Reshaping an antibody interface against a Butyrivibrio nucleotidyltransferase domain

The starting design is an antibody Fv that sits against a polymerase beta nucleotidyltransferase domain-containing protein from Butyrivibrio.

Target: MMIATKYSIKEIKDMVRSLVEKYSADGAVIFGSYARGDATEDSDIDVMIIGGQYFDPTDVFCIADELYDISGKQVDVYEEREIDRNSEFFRNILKDGVKV

Starting design: VH: QVQLQQSGAELMKPGASVKISCKATGYTVTSYEMEWVKQRPGHGLEWIGEILPYSGRTHYNEKFKGKATFTADKSSNTAYMQLSSLTSEDSAVYYCARGGFSLFSGFAYWGQGTSVTVSS VL: DIKMTQSPSSMYASLGERVTITCKASQDIFNALNWFQQKPGKSPKTLIYRASNLADGVPSRFSGSGSGQDYSLTISSLEYEDMGIYYCLQNLQYPLTFGSGTKLEIK

In silico complex, binder last:
């Protein structure tokens, strides 16, 4: 029963922080509409994981599943090593992103 | 504890190739990018490029494309840089450093440096 | 390529003095900036990552600040062991680029 819900940035940060700790990542950055402050009830949750030494990159799939289960939202989860640094996509994450 | 141990100094002839090793201890080499940096005597630091040994993905500074080639060997936990067609401009100290993917960690650990001298 | 303009190129300072070294990027680098110290005959040592985060084992007298294009490294009270060359690095995008360095000497 996940009719369009708009979370606060604090709520998204709290959900993501618990997963960062659970999966032994170094951190995360929320980006996209929630980070910009222009999210709607239909907006996806967009997250970049800062994996670090103990993080298994394949765990992004587990994080995505759990974040979907918690939030009821479509989610996009990336680990920073898979993102092209020279892309406009990466630059926008840095410009707009909110550290968890 | 993390340590990067580089191979020893090299005295080389022009036109030769040299392969510098960077052995990691205290972590698995596939977990982080390995950065390579050049420092000429009396000059600053210059980024050569990086390899992520997990995938083999590399990025080279355009200045060093064709000059430097990165490889890694998971079984020996060692990264390598080969420099080809050596000239006097290649005389420098070369460092490996553990990348962390760029923004939030990185260059936390450096090798001790490998001096390469190219005679004329 | 992002150009890093570091200043001053060299300086003298007294023990206990507050020292500030600056780097200016040719474009916004979104705090993707590291500071390094290199003592004579040694490899570089990371002091600061992501503009303001102190690396493990680095004394608290070191701090980093800035945003956008303008960044600073500050030593709050200079100690003799702080002599060396300091470099900034932008690690936002390829190619990664260093500043030209600042040589810090004790007078």
């Amino acid at each position: 029963m996940m009719i369009a819900t708009k979370y606060s940035i604090k709520e998204i940060k709290d959900m993501v922080r618990s997963l960062v700790e659970k999966y032994s990542a170094d951190g995360a950055v929320i980006f996209g509409s929630y980070a910009r402050g222009d999210a709607t009830e239909d907006s996806d949750i967009d997250v970049m994981i800062i994996g670090g030494q103990y993080f298994d990159p394949t765990d992004v799939f587990c994080i995505a599943d759990e974040l979907y289960d918690i939030s009821g939202k479509q989610v996009d989860v990336y680990e920073e090593r898979e993102i092209d640094r020279n892309s406009e996509f990466f630059r926008n994450i840095l410009k707009d992103g909110v550290k968890v | 504890q993390v340590q990067l141990q580089q191979s020893g100094a090299e005295l080389m002839k022009p036109g030769a190739s040299v392969k510098i090793s960077c052995k990691a201890t205290g972590y698995t080499v596939t977990s982080y990018e390995m950065e390579w940096v050049k420092q000429r005597p009396g000059h600053g630091l210059e980024w050569i490029g990086e390899i992520l040994p997990y995938s083999g993905r590399t990025h080279y500074n355009e200045k060093f494309k064709g000059k430097a080639t990165f490889t890694a060997d998971k079984s020996s936990n060692t990264a390598y840089m080969q420099l080809s067609s050596l000239t006097s401009e290649d005389s420098a100290v070369y460092y490996c450093a553990r990348g962390g993917f760029s923004l939030f960690s990185g260059f936390a650990y450096w090798g001790q440096g490998t001096s390469v001298t190219v005679s004329s | 390529d992002i150009k890093m303009t570091q200043s001053p190129s060299s300086m003298y300072a007294s023990l206990g003095e507050r020292v500030t070294i600056t780097c200016k990027a040719s474009q916004d680098i979104f705090n993707a900036l590291n500071w390094f110290q290199q003592k004579p005959g040694k490899s570089p040592k990371t002091l600061i990552y992501r503009a303001s985060n102190l690396a493990d084992g680095v004394p608290s007298r070191f701090s980093g600040s800035g945003s956008g294009q303008d960044y600073s490294l500050t030593i709050s009270s200079l100690e003799y062991e702080d002599m060396g060359i300091y470099y900034c690095l932008q690690n936002l995008q390829y190619p990664l680029t260093f500043g030209s360095g600042t040589k810090l000497e004790i007078k």

Numbering runs sequentially along each chain. Heavy-chain CDR-H3 reaches the target's strand residues V29 and I50, helical E80 and L94, and loop residue R85, while CDR-H1 meets Q53 and R81. The light chain lies against target R85, N86, R91, L94 and K95. All structures and binding effects here come from evaluating computer models, not from measurement. Each variant is compared with the parent sequence, the best design so far.

Provided heavy-chain F101→S is present, the binder's hold is predicted to loosen. This CDR-H3 phenylalanine rests against target E80 and R85, whereas the serine variant has no reliable pose. A small polar group probably covers their aliphatic stems poorly.

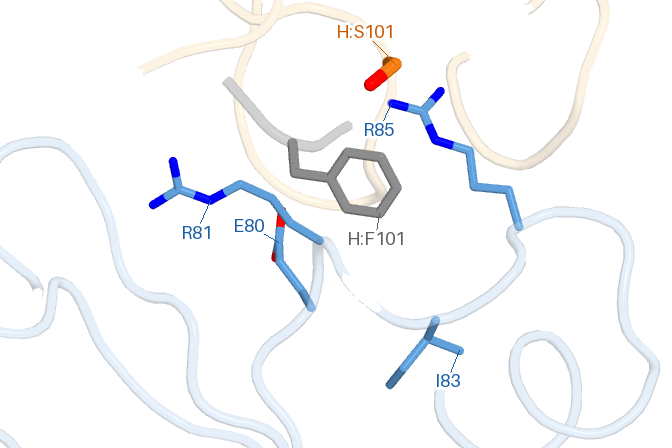
Heavy-chain F101→S on the parent's pose near target E80 and R85, with the old side chain gray, the new one orange and target residues blue. These views use one predicted model apiece and draw its polar contacts as dashes; only those that persist from model to model count as bonds in the text.

Honestly, the heavy-chain Y32→W + R57→I + L103→T + F104→Y mutant looks like a step backward in the predictions. In the parent, Y32 hydrogen-bonds to the target Q53 backbone, L103 meets target L94, F104 covers target V29 and I50, and R57 has no steady partner. The variant's placement is uncertain. Hydroxyls may suit this greasy patch poorly, but no substitution can be singled out.

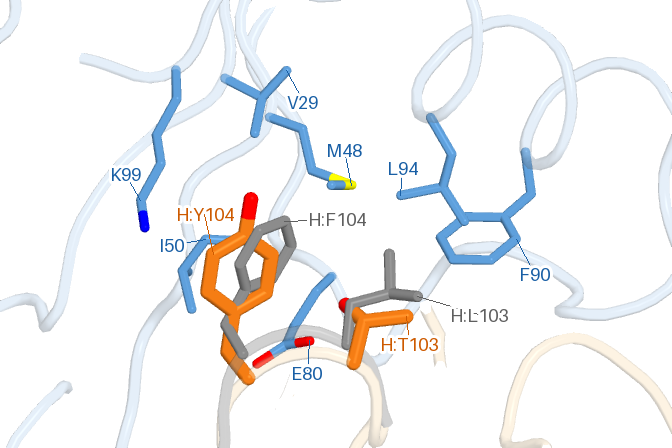
Heavy-chain L103→T and F104→Y near target V29, I50 and L94.

Incorporating heavy-chain L103→P is expected to leave affinity about the same, so the parent stays. The leucine's contact with target L94 may be dispensable, though without a dependable pose it is unclear what proline does instead.

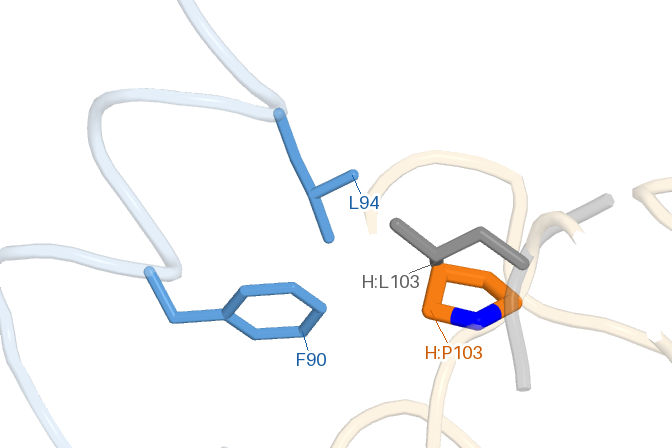
Heavy-chain L103→P near target F90 and L94.

With light-chain F30→K, the predicted hold weakens. The CDR-L1 ring lies against target R91 and K95. The variant cannot be placed confidently, but lysine plausibly trades that packing for repulsion between positive charges.

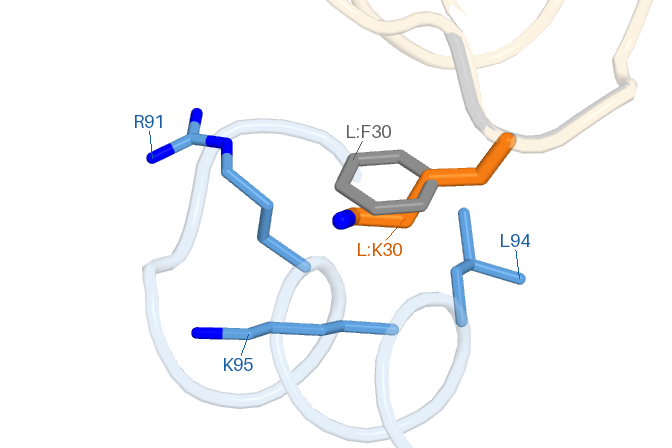
Light-chain F30→K on the parent's pose near target R91 and K95.

The mutant combining heavy-chain R57→Q + S102→D with light-chain F30→D + Y94→Q looks like a computed setback, with no trustworthy pose. It removes the light-chain rings lying against target R91, K95, R85 and N86, whereas heavy-chain S102 only grazes the target and R57 makes no steady contact. Lost aromatic packing is a possible cause.

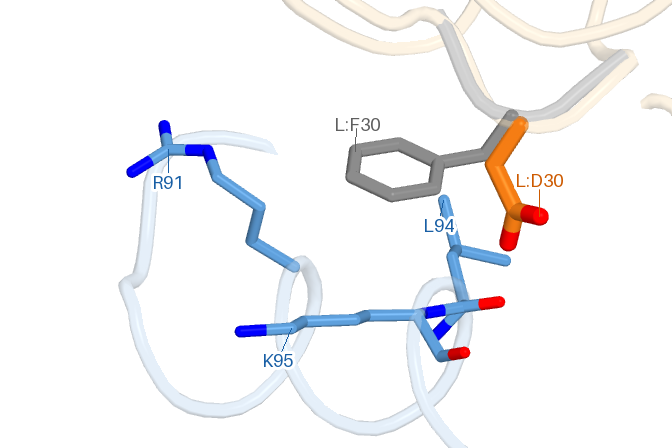
Light-chain F30→D on the parent's pose near target R91 and K95.

Incorporating heavy-chain R98→A + light-chain Y94→F leaves predicted affinity essentially unchanged, and neither is kept. Heavy-chain position 98 has no steady contact either way. Light-chain F94 retains packing with target R85 and the backbone hydrogen bond to N86, suggesting the hydroxyl is unnecessary. The pose shifts, and gains such as heavy-chain F104 reaching target F90 and L94 may offset losses at R81 and R85.

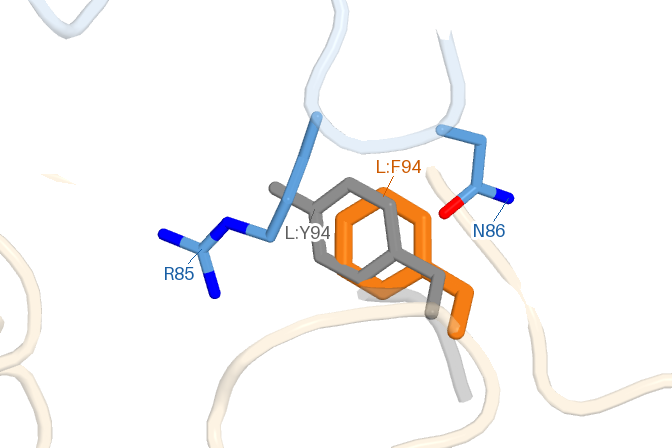
Light-chain Y94→F near target R85 and N86.

Provided heavy-chain F101→V + light-chain Y94→H are present, the modelled hold tightens, and this becomes the parent sequence. Valine only brushes target G51, G52, E80 and R85. Histidine keeps a ring against target R85 and the backbone bond to N86. These lighter contacts do not explain the gain, although a compact hydrophobe may let CDR-H3 settle better.

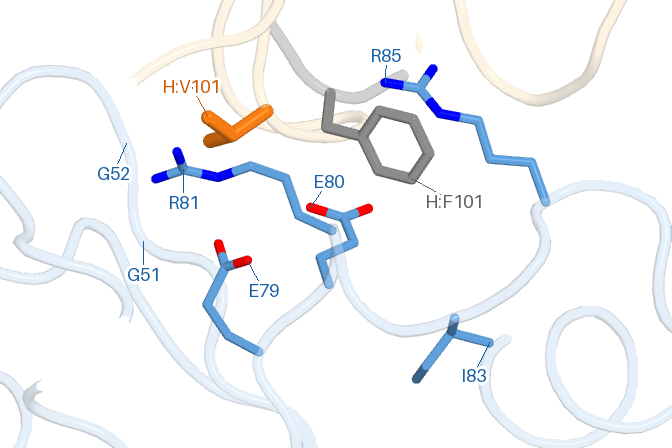
Heavy-chain F101→V near target G51, G52, E80 and R85.

The heavy-chain S31→D + S102→P + L103→P + F104→Y mutant looks like a large step backward in the modelling, and its pose is unresolved. In the parent, S31 bonds to target R81, S102 and the L103 backbone both bond to target E80, and F104 meets target I50 and K99. Consecutive prolines lack amide hydrogens and stiffen the loop, which could disrupt the E80 bonds.

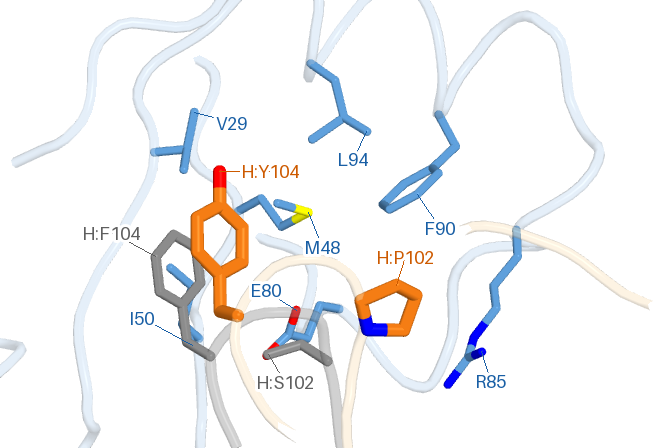
Heavy-chain S102→P and F104→Y near target I50 and E80.

Incorporating light-chain A32→L makes little difference to predicted affinity, so it is set aside. Leucine reaches target L94, where alanine has no steady contact, and light-chain F30 gains packing with target R91. Extra contact alone need not improve a design.

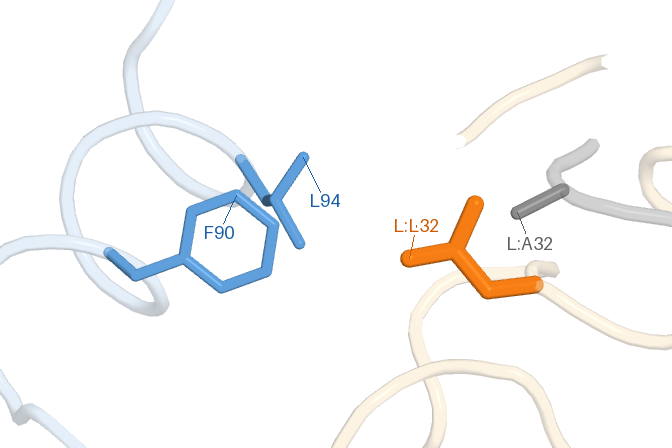
Light-chain A32→L near target F90 and L94.

With heavy-chain L52→K + S102→E + L103→F + F104→L, the hold is expected to loosen. The pose shifts, F103 spreads over target M48, I50, F90 and L94, and L104 meets F90 and L94. However, positions 102 and 103 lose their hydrogen bonds to target E80. In CDR-H2, K52 bonds to the target R81 backbone but brings positive charge near R85. These polar costs may outweigh the added packing.

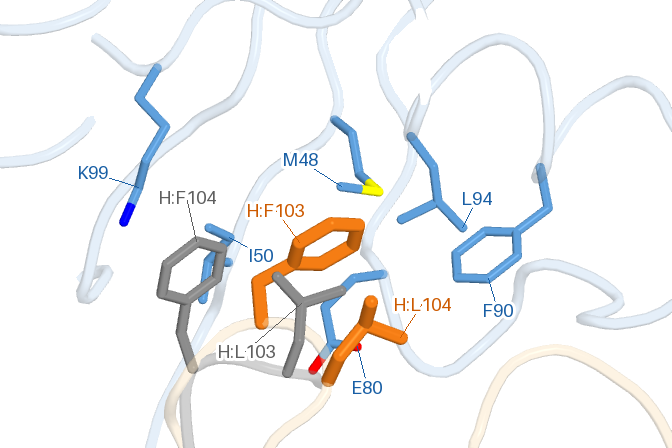
Heavy-chain L103→F and F104→L near target M48, I50, F90 and L94.

The mutant with heavy-chain L103→M + F107→I and light-chain A32→L + L92→Q looks like a predicted improvement and becomes the parent sequence. Heavy-chain M103 leaves target L94 to lie against E80, R85 and F90, adding a backbone bond to R85 while keeping the one to E80. Light-chain L32 and Q92 both meet target L94, and heavy-chain position 107 remains without steady contact. Flexible methionine may fit this mixed surface well, but its contribution is not isolated.

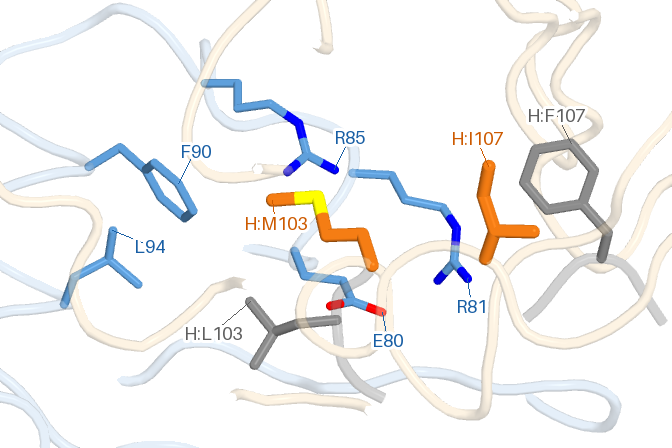
Heavy-chain L103→M and F107→I, with target E80, R85 and F90.

Incorporating heavy-chain S31→Y + E33→K sharply reduces predicted affinity and leaves no credible pose. In the parent's CDR-H1, S31 sits against target Q53 and E33 forms salt bridges with target R81 and R85. Charge reversal probably turns attraction into repulsion, and tyrosine may add crowding.

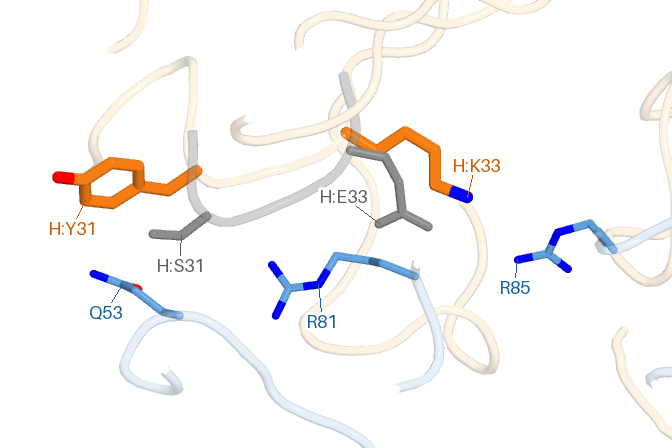
Heavy-chain S31→Y and E33→K near target Q53, R81 and R85.

Provided heavy-chain P53→D + S102→R + F104→I and light-chain N91→A are present, the computed hold loosens greatly, with no settled pose. The parent's heavy-chain P53 meets target R81 and F104 covers target M48, F90 and L94, while light-chain N91 bonds to R85 through backbone. Losing the ring and adding arginine near the target's arginines could both hurt.

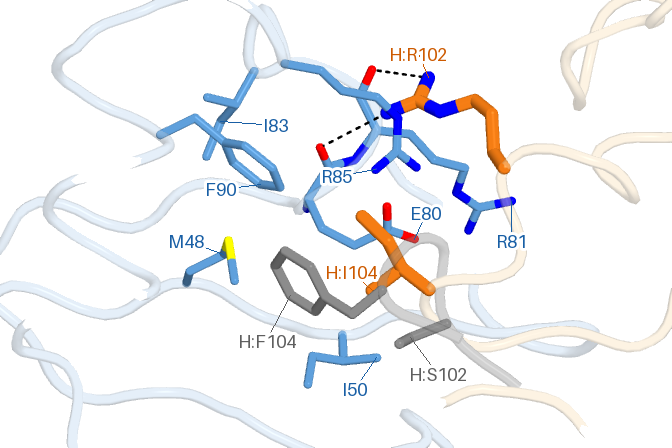
Heavy-chain S102→R and F104→I near target M48, E80, R85 and F90.

The heavy-chain S102→D mutant looks like a major improvement in the predictions and becomes the parent sequence. Aspartate, like serine, only skims target I50 and E80, so direct contact does not explain this. Elsewhere, light-chain L32 gains target F90, and light-chain R50 no longer sits near the like-charged target K99, suggesting a subtle reseating. This substitution also appears in an earlier, poorer combination, where its companions or the different parent may have masked the benefit.

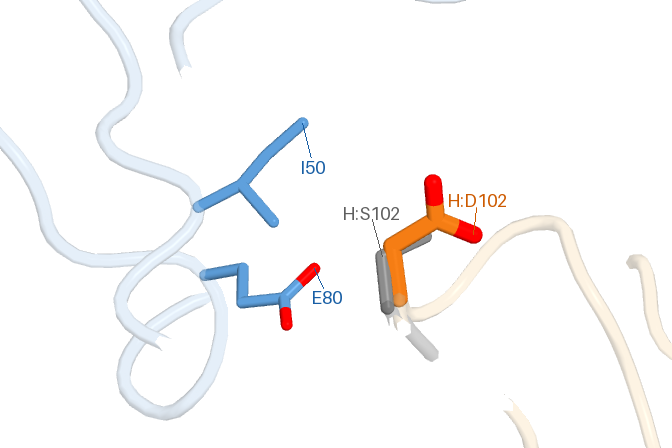
Heavy-chain S102→D near target I50 and E80.

Incorporating heavy-chain L52→W + light-chain Q92→W is predicted to cut affinity steeply. The leucine just reaches target R81, and the glutamine skirts target R85, F90, R91 and L94. No firm pose emerges, perhaps because one or both sites lack room for tryptophan.

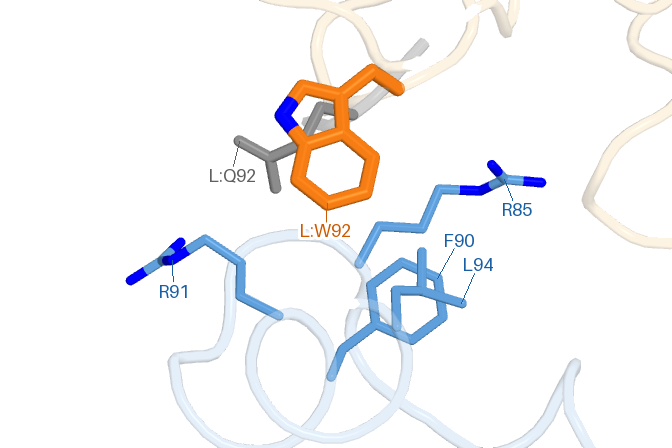
Light-chain Q92→W near target R85, F90, R91 and L94.

With heavy-chain T28→Q + Y54→L and light-chain L32→F + N91→R, the modelled hold weakens drastically. Heavy-chain position 28 still grazes target Q53, but position 54 loses target P57. Light-chain F32 keeps target F90 and L94, while light-chain R91 retains its backbone bond to target R85 but puts positive charge beside it. Heavy-chain M103 loses its grip on R85, and light-chain R50 again approaches target K99. Repulsion probably contributes.

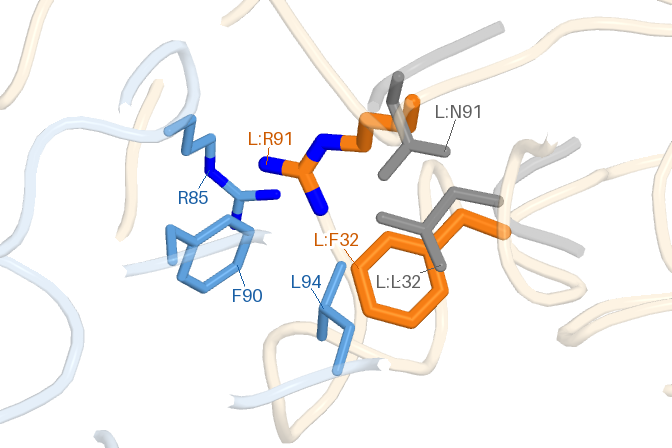
Light-chain L32→F and N91→R near target R85, F90 and L94.

The best design carries heavy-chain F101→V + S102→D + L103→M + F107→I and light-chain A32→L + L92→Q + Y94→H. Its predicted binding is far better than the start's, with a confidently modelled interface.

Final design: VH: QVQLQQSGAELMKPGASVKISCKATGYTVTSYEMEWVKQRPGHGLEWIGEILPYSGRTHYNEKFKGKATFTADKSSNTAYMQLSSLTSEDSAVYYCARGGVDMFSGIAYWGQGTSVTVSS VL: DIKMTQSPSSMYASLGERVTITCKASQDIFNLLNWFQQKPGKSPKTLIYRASNLADGVPSRFSGSGSGQDYSLTISSLEYEDMGIYYCLQNQQHPLTFGSGTKLEIK

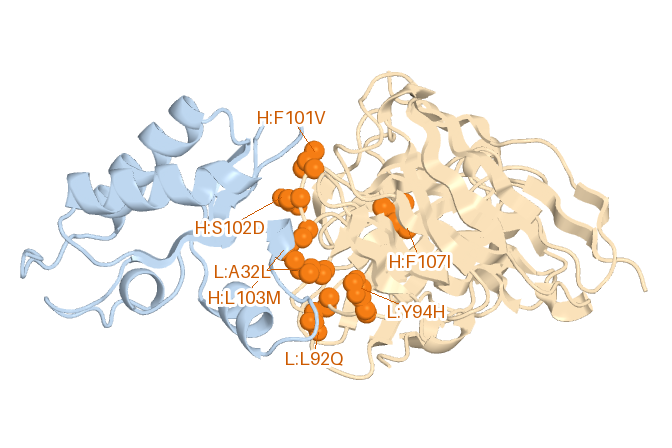
The final complex, with the target pale blue, the binder pale orange and substituted side chains as orange spheres.

Against this target, the predictions favor hydrophobic cover for V29, M48, F90 and L94, supplied by heavy-chain F104 and M103 and light-chain L32. They favor backbone hydrogen bonds from heavy-chain 103 and light-chain 91 and 94 to the target's E80, R85 and N86. Rings suit light-chain 30, against target R91 and K95, light-chain 94, against R85, and heavy-chain 32 and 54, against Q53 and P57. The preferred heavy chain also has compact valine at 101, glutamate at 33 and aspartate at 102, the clearest single gain. The models disfavor new positive charge near target R81, R85, R91 or K95 and, more tentatively because these changes come in groups, replacing heavy-chain F104, consecutive prolines in CDR-H3, or tryptophan at lightly contacting sites.